# Supplementary Note: Side-Chain Changes in an Antibody Fv Against a Bacterial Hemerythrin-like Domain-Containing Protein

## Starting design and its placement

The target was a bacterial hemerythrin-like domain-containing protein, and the binder was an antibody Fv, a paired heavy-chain and light-chain variable domain. All structures and binding outcomes described here were computed; none was measured. Residues are numbered sequentially along each chain as shown, not by an antibody numbering scheme.

Target sequence: MLLGWDNVADGTPKYGKEVAMAFFEWKESFNIGVEEIDRQHREFMEYLNEINELCAMAKDTPVSREVVDQLVRYIEKHFEYEENLFKETGYRESELQIKQHNFFVLRVLELQDEQLFGNVEKLNNVLGFLRDWFLNHILTVDSKYVPLVQAITTER

Starting binder sequence: VH: EVQLLESGGGVVQPGGSLRLSCAASGFTFDYSSMNWVRQAPGRGLEWVSAIEPIFGWTYYADSVKGRFTISRDNSKNTLYLQMNSLRAEDTAVYYCAKEEELILKNILVRKLLYWGQGTLVTVSS VL: DIVMTQSPLSLPVTPGEPASISCRSSQSLLTSKGVNRLDWYLQKPGQSPQLLIYLASERESGVPDRFSGSGSGTDFTLKISRVEAEDVGVYYCMQNKLYPYTFGQGTRLEIK

Here is the predicted structure of the unmutated complex.
């Protein structure tokens, strides 16, 4: 079972008295213990929820260029922040993280791929991948540098 | 350094089958879209098939749909093309090509940057 | 499928002179991001294809600046400002906006 995602939907909203499950709900257990990083993580996931809801309601409409551009700028700033922390803390796995960050940005940009226009199944798979990858990344990889960051910020 | 090496070409009779392989190295194979492109003797280039990373979505030229199957084995860094019901017009050099992805001004760019040397398939009686 | 049409199909050129190759697509290659998904390749005799130009006008690393691409929508041009002997081969335009990817027929450039 992935990180408490047992009820993650296949991207299909449910209506009526059965309220549709959110594509993703932020939980306190997802916080890694660095306030600015936790804020950035939550904001990204909230943007991804918004995109998922818009796509579910307008299934043949491509994701807005402006929404994707904002998402890319946001995640690039977030990754730049983390990569600077890698440098300041001497985090040993920084090269692997940078490669994974680049791969993830490419997948975010895939939301604008012309091949996705009118392909709801592929779009839902991409959105699900972005959600699952990012959560797993913050819980299993980003948390490895938290003790180093907390030591620095506490001394200031 | 990216390297692609095709193998498995040869002579086969019409209606026969052949499986091509492309051994890949020098990049993260699991993250890459891979393509087959062919060139009949004295003719132009024809894109044949692609397989995407992650979910393994596949695409085919109309000329090969239902007869050819693209696949990948990420544990072996190997791309395959299973060719069934071969016809004379399938005679060609078959190239393996890696799609390079990059970001240019917030634009996802895809380009067929790296190519193998090709393997010859001859379909004749 | 997007049909790609090149002209001319044969292009004899005197060394040092310019060359121009036209490519037309059956539908627009312009994307919502304002770029054209049109690439140019050169296949030298006995070699695999090599990328020259991507996104209609971006020169690939290591490609001489005498090569340039232009155009938008359905009409594209590859220009060589001064043809050299090493430029001999077959030039292809290709669209990668939508699967199936499609090539033009090729333009054979030969030195006179």
């Amino acid at each position: 079972m992935l990180l408490g995602w047992d009820n993650v939907a296949d991207g299909t909203p449910k209506y009526g008295k059965e309220v549709a499950m959110a594509f993703f709900e932020w939980k306190e257990s997802f916080n890694i213990g660095v306030e600015e990083i936790d804020r950035q993580h939550r904001e990204f996931m909230e943007y991804l929820n918004e995109i998922n809801e818009l796509c579910a309601m307008a299934k043949d409409t491509p994701v807005s260029r402006e929404v994707v551009d904002q998402l890319v700028r946001y995640i690039e700033k977030h990754f730049e922040y983390e990569e600077n922390l890698f440098k300041e803390t001497g985090y040993r796995e920084s090269e692997l993280q940078i490669k994974q960050h680049n791969f993830f940005v490419l997948r975010v940009l895939e939301l604008q791929d012309e091949q996705l226009f009118g392909n709801v199944e592929k779009l839902n798979n991409v959105l699900g991948f972005l959600r699952d990858w990012f959560l797993n990344h913050i819980l299993t990889v980003d948390s490895k540098y938290v003790p180093l960051v907390q030591a620095i910020t506490t001394e200031r | 350094e990216v390297q692609l090496l095709e193998s498995g070409g040869g002579v086969v009779q019409p209606g026969g089958s052949l499986r091509l392989s492309c051994a890949a190295s020098g990049f993260t194979f699991d993250y890459s879209s891979m393509n087959w492109v062919r060139q009949a003797p004295g003719r132009g280039l024809e894109w044949v098939s692609a397989i995407e990373p992650i979910f393994g979505w596949t695409y085919y030229a109309d000329s090969v749909k239902g007869r050819f199957t693209i696949s990948r084995d990420n544990s072996k860094n190997t791309l395959y093309l299973q060719m069934n019901s071969l016809r004379a017009e399938d005679t060609a050099v078959y190239y393996c090509a890696k799609e390079e992805e990059l970001i240019l001004k917030n634009i996802l760019v895809r380009k067929l940057l790296y190519w193998g040397q090709g393997t010859l398939v001859t379909v004749s009686s | 499928d997007i049909v790609m049409t090149q002209s001319p199909l044969s292009l004899p050129v005197t060394p040092g002179e310019p060359a121009s190759i036209s490519c037309r697509s059956s539908q627009s290659l312009l994307t919502s991001k304002g770029v054209n998904r049109l690439d140019w390749y050169l296949q030298k005799p006995g070699q695999s294809p090599q990328l020259l130009i991507y996104l209609a006008s971006e020169r690939e690393s290591g490609v001489p600046d005498r090569f340039s691409g232009s155009g938008s929508g359905t009409d594209f041009t590859l220009k060589i400002s001064r043809v050299e002997a090493e430029d001999v081969g077959v030039y292809y335009c290709m669209q990668n906006k939508l699967y199936p990817y499609t090539f033009g027929q090729g333009t054979r450039l030969e030195i006179k």

The starting design was modelled against a largely helical face of the target. Heavy-chain I54 and F55, in CDR-H2, lay against a greasy patch that included target F103 and F129, while E52 and Y59 of the same loop reached target K122. In CDR-H3, I103 and L108 covered target L106, E101 paired with target R107, and R110 paired with target E110 and D113. The light chain gripped the neighbouring stretch: K33 paired with target D69, R37 paired with target E114, and T31, K97 and L98 also lay against E114.

Each round altered the running best, and a change was carried forward only if it was predicted to improve on it.

## Heavy-chain Y59N

Heavy-chain Y59N — call: no difference in predicted binding. Y59, in CDR-H2, had hydrogen-bonded to target K122; N59 made no lasting contact with the target. The E52 salt bridge to K122 disappeared from the model as well. The tyrosine's bond probably contributed little, since losing it carried no predicted cost. The running best kept Y59.

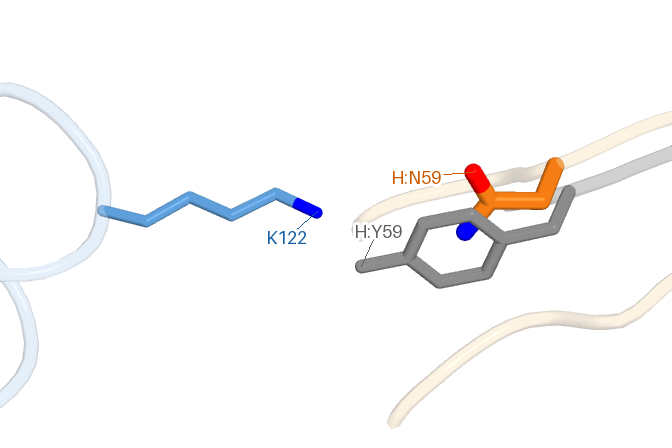
Heavy-chain Y59N near target K122, with the old side chain in gray, the new one in orange and the target's residue in blue. Each close-up shows one of several predicted models, with close polar atoms joined by dashes; the text follows the consensus of the predictions, so the two can differ.

## Heavy-chain I103L

Relative to the running best, heavy-chain I103L was predicted to disfavor complex formation with the target, by a large margin. I103, in CDR-H3, had nestled against target V105, L106 and L109. With leucine there, the model could not place the binder reliably. Leucine is just as greasy and about as large, so the difference may lie in its shape, which branches at a different point. I103 was retained.

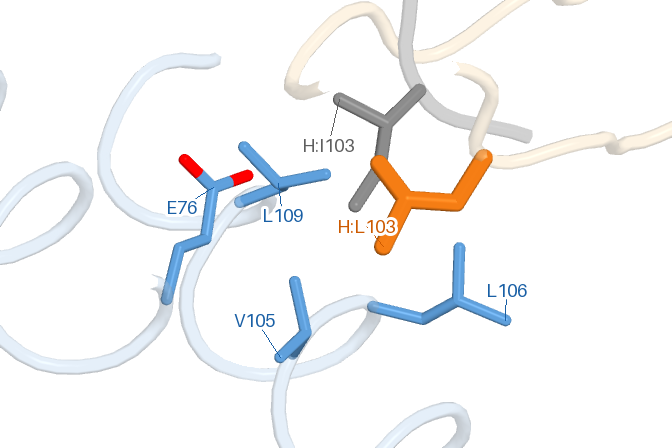
Heavy-chain I103L beside target E76, V105, L106 and L109.

## Heavy-chain L108I

The interaction between the target and the heavy-chain L108I variant was predicted to be unaffected. L108, in CDR-H3, had covered target L106 and E110; I108 kept both contacts and added L109. On the light chain, K33 lost its contacts with target R65 and D69, and L98 no longer touched E114. Isoleucine presumably served as well because it is similarly greasy and similar in size. L108 stayed in the running best.

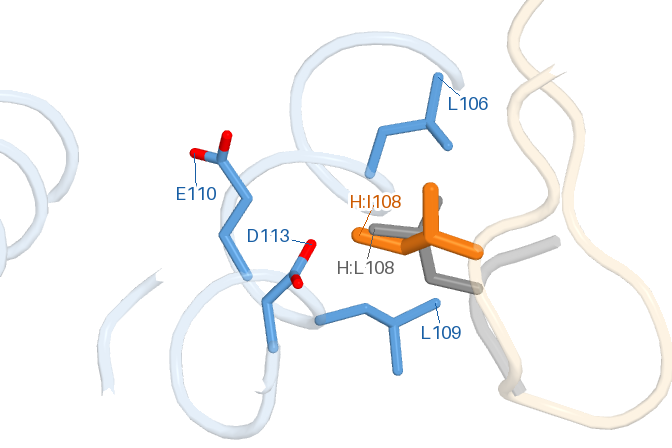
Heavy-chain L108I beside target L106, L109, E110 and D113.

## Light-chain L98N

With light-chain L98N adopted, the target was predicted to be held much more weakly. L98, in CDR-L3, had rested against target E114, and the asparagine variant gave no dependable placement. The change swapped a greasy side chain for a polar one, but a single contact with a charged residue does not explain so large a loss. L98 was kept.

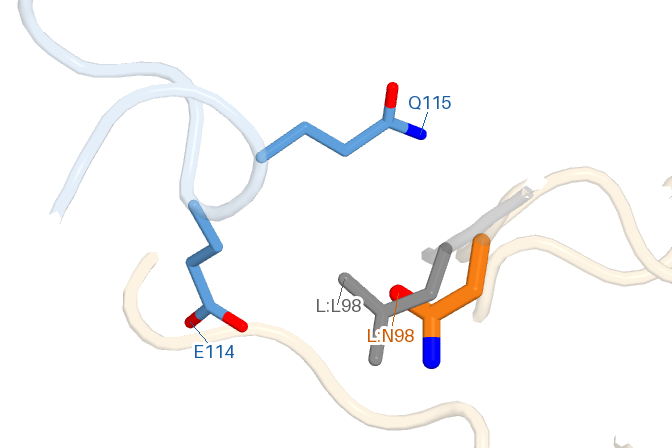
Light-chain L98N beside target E114 and Q115.

## Heavy-chain Y59R

I'd call heavy-chain Y59R a loser for binding the target, with a large predicted drop. This round returned to the CDR-H2 position that hydrogen-bonded to target K122. The arginine variant had no trustworthy pose. A positive charge brought towards the positively charged K122 would probably be repelled, a problem that the uncharged asparagine tried earlier did not pose. The running best still carried Y59.

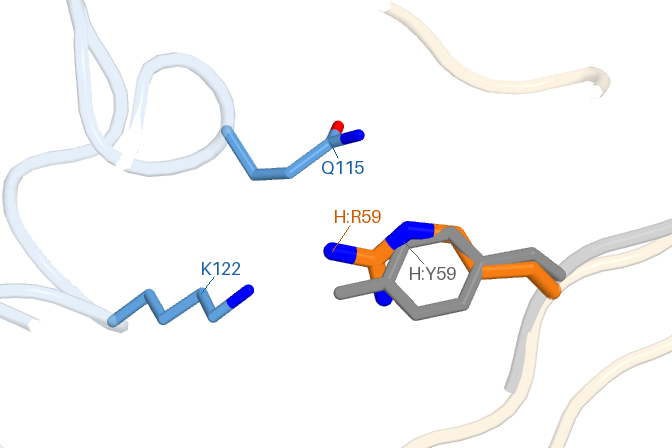
Heavy-chain Y59R laid onto the earlier design's pose, near target Q115 and K122.

## Heavy-chain E101D

With heavy-chain E101D present, the binder's hold on the target was predicted to loosen greatly. E101, in CDR-H3, had formed a salt bridge with target R107 and lain against L106. Aspartate keeps the negative charge but is shorter, and the model found no convincing position for the variant. The shorter side chain may not have reached R107 as well. E101 remained.

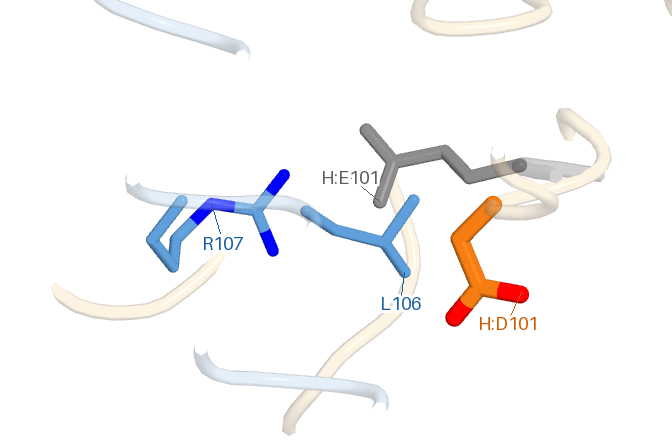
Heavy-chain E101D laid onto the earlier design's pose, near target L106 and R107.

## Light-chain T31R

Light-chain T31R — call: much worse, as predicted. T31, in CDR-L1, had sat against target E114. Arginine's positive charge might have been expected to suit that glutamate, yet the complex could not be modelled with confidence. Arginine is far bulkier than threonine, which may have mattered, but the contacts do not settle the question. T31 was retained.

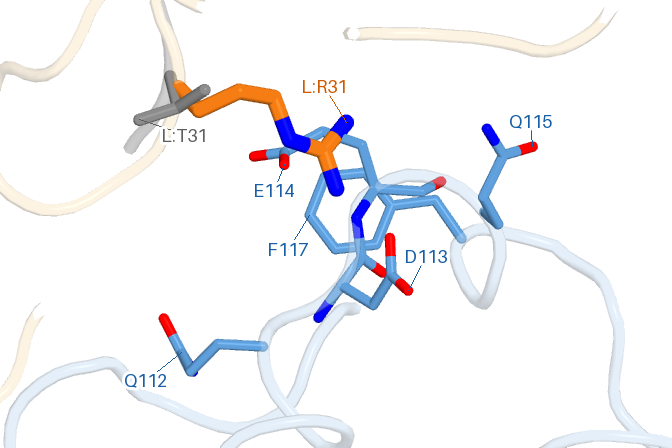
Light-chain T31R laid onto the earlier design's pose, near target Q112, D113, E114, Q115 and F117.

## Heavy-chain E52R

Relative to the running best, heavy-chain E52R was predicted to disfavor complex formation with the target strongly. E52, in CDR-H2, had a mixed setting: it formed a salt bridge with target K122 but also lay near the like-charged E110. Arginine reversed the charge, and no reliable pose emerged. Repulsion from K122 is a plausible cause, although E110 might have been expected to offset it. E52 stayed.

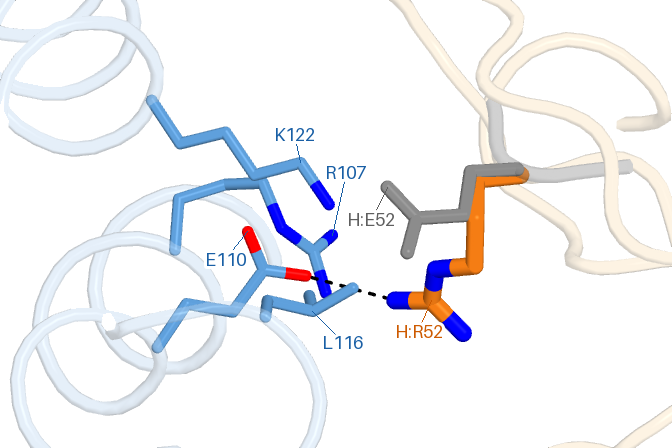
Heavy-chain E52R near target R107, E110, L116 and K122.

## Heavy-chain F55I

The interaction between the target and the heavy-chain F55I variant was predicted to suffer badly. F55, in CDR-H2, had lain against target N125 and F129. Isoleucine is also greasy but lacks an aromatic ring, and the variant's placement was too uncertain to interpret. The loss suggests that the flat ring mattered beside F129. F55 was kept.

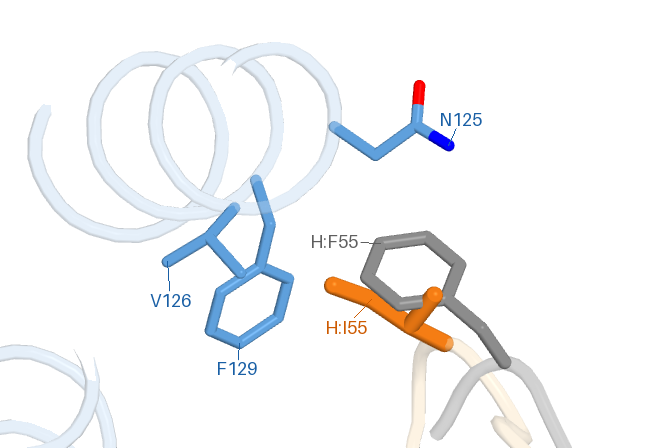
Heavy-chain F55I beside target N125, V126 and F129.

## Heavy-chain R110V

With heavy-chain R110V adopted, the target was predicted to be held far more weakly. R110, in CDR-H3, had formed salt bridges with target E110 and D113, despite sitting near the like-charged R107. Valine carries no charge and could form neither bridge, which probably accounts for much of the loss; the model gave no firm pose for the variant. R110 remained in the running best.

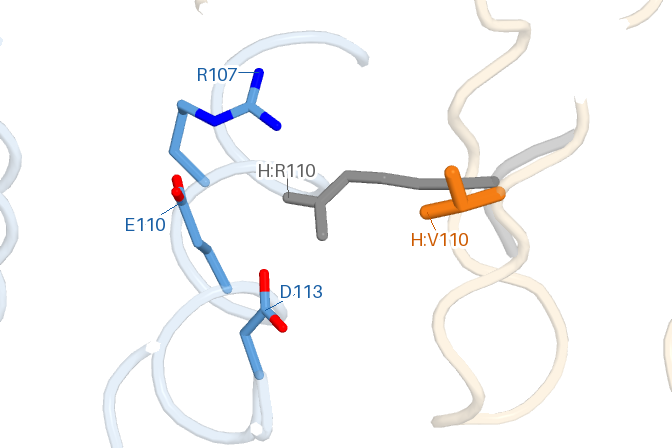
Heavy-chain R110V laid onto the earlier design's pose, near target R107, E110 and D113.

## Heavy-chain I103A

I'd call heavy-chain I103A a winner for binding the target, on the prediction. The broad contact of I103 with target V105, L106 and L109 shrank to a light touch on L106 and L109, and E101 no longer lay against L106. Contact loss alone would not suggest a gain. Perhaps the smaller side chain relieved a tight fit, which would also agree with the poor result for leucine. A103 entered the running best.

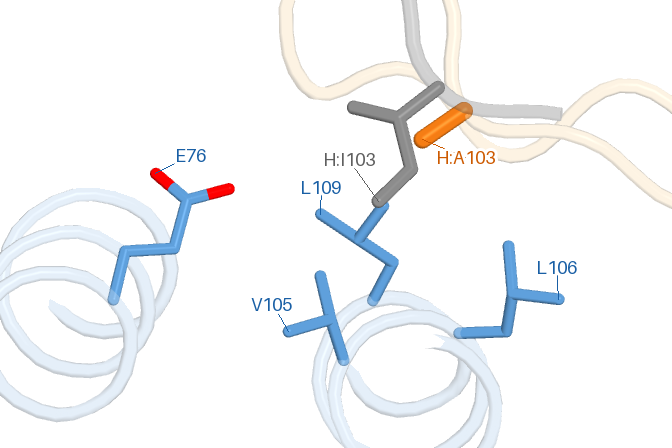
Heavy-chain I103A beside target E76, V105, L106 and L109.

## Heavy-chain E52S

With heavy-chain E52S present, alongside the A103 already carried, the binder's hold on the target was predicted to tighten. E52 had bridged to target K122 while lying near E110; S52 made no steady contact of its own. Nearby, W57 gave up target E121 and gained L116. Removing the negative charge probably eased repulsion from E110, and this seems to have outweighed the lost bridge. S52 joined A103 in the running best.

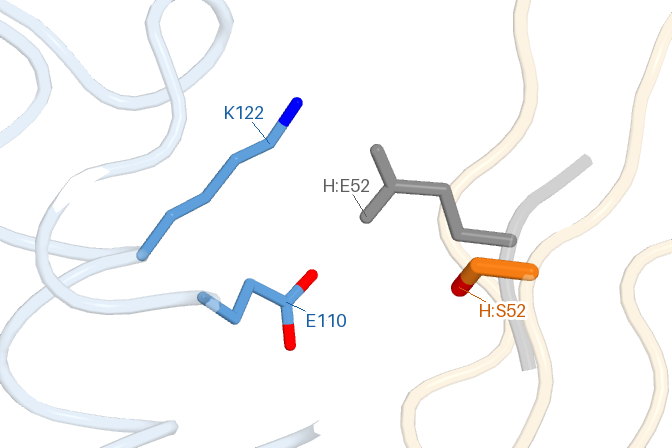
Heavy-chain E52S near target E110 and K122.

## Heavy-chain I54V

Heavy-chain I54V — call: no difference in predicted binding. I54, in CDR-H2, had covered target F103 and F129. V54 kept both contacts and added target W5, while Y31 gained a contact with target L2. Valine is slightly smaller but equally greasy, which probably explains why it served as well. I54 was retained.

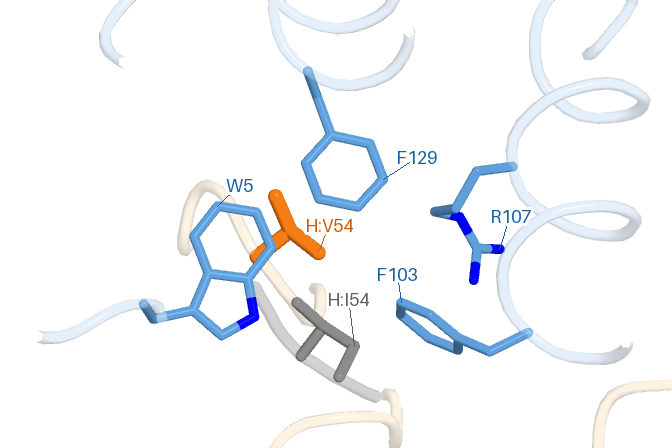
Heavy-chain I54V beside target W5, F103, R107 and F129.

## Heavy-chain F55Y

Relative to the running best, heavy-chain F55Y was predicted to leave complex formation with the target unaffected. Both side chains lay against target N125, V126 and F129, and light-chain Y99 gained a backbone hydrogen bond to target Q115. Tyrosine retains the aromatic ring that isoleucine lacked, which likely explains the different results at this position. F55 stayed.

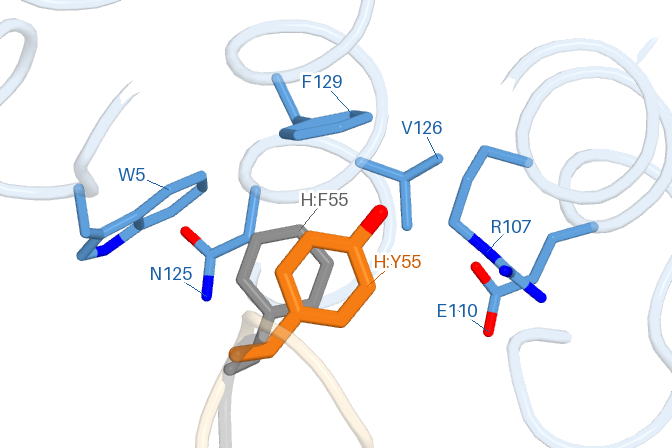
Heavy-chain F55Y beside target W5, R107, E110, N125, V126 and F129.

## The overall best design

The overall best was the starting design with heavy-chain I103A/E52S. It was predicted to bind far better than the start, and its modelled interface carried moderate confidence.

Final binder sequence: VH: EVQLLESGGGVVQPGGSLRLSCAASGFTFDYSSMNWVRQAPGRGLEWVSAISPIFGWTYYADSVKGRFTISRDNSKNTLYLQMNSLRAEDTAVYYCAKEEELALKNILVRKLLYWGQGTLVTVSS VL: DIVMTQSPLSLPVTPGEPASISCRSSQSLLTSKGVNRLDWYLQKPGQSPQLLIYLASERESGVPDRFSGSGSGTDFTLKISRVEAEDVGVYYCMQNKLYPYTFGQGTRLEIK

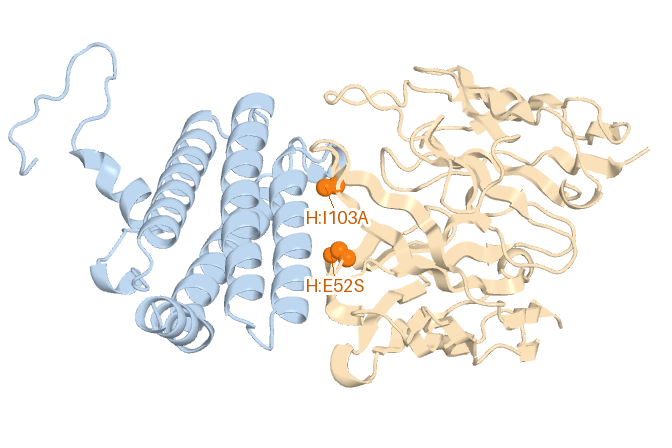
The whole final complex, with the target in pale blue, the binder in pale orange and the side chains that differ from the start as orange spheres.

## What this target wants from a binder

The predictions favor a greasy, partly aromatic CDR-H2 against target F103, N125, V126 and F129. Heavy-chain position 55 appears to need an aromatic ring, whether phenylalanine or tyrosine, while position 54 accepted either isoleucine or valine. Position 108, over target L106 and E110, likewise accepted leucine or isoleucine.

Charge should be matched locally. The predictions favor a positive residue at heavy-chain 110, facing target E110 and D113, and glutamate rather than the shorter aspartate at 101, facing R107. Near K122, positive charge is best avoided: arginine fared badly at both 52 and 59. Small, uncharged serine was favored at 52, while tyrosine and asparagine were equivalent at 59.

At heavy-chain 103, small alanine was favored over isoleucine, and leucine did poorly, so more contact was not a reliable guide to better predicted binding. On the light chain, threonine at 31 and leucine at 98, both near target E114, are best left alone, although only one replacement was tried at each and the reasons remain unclear.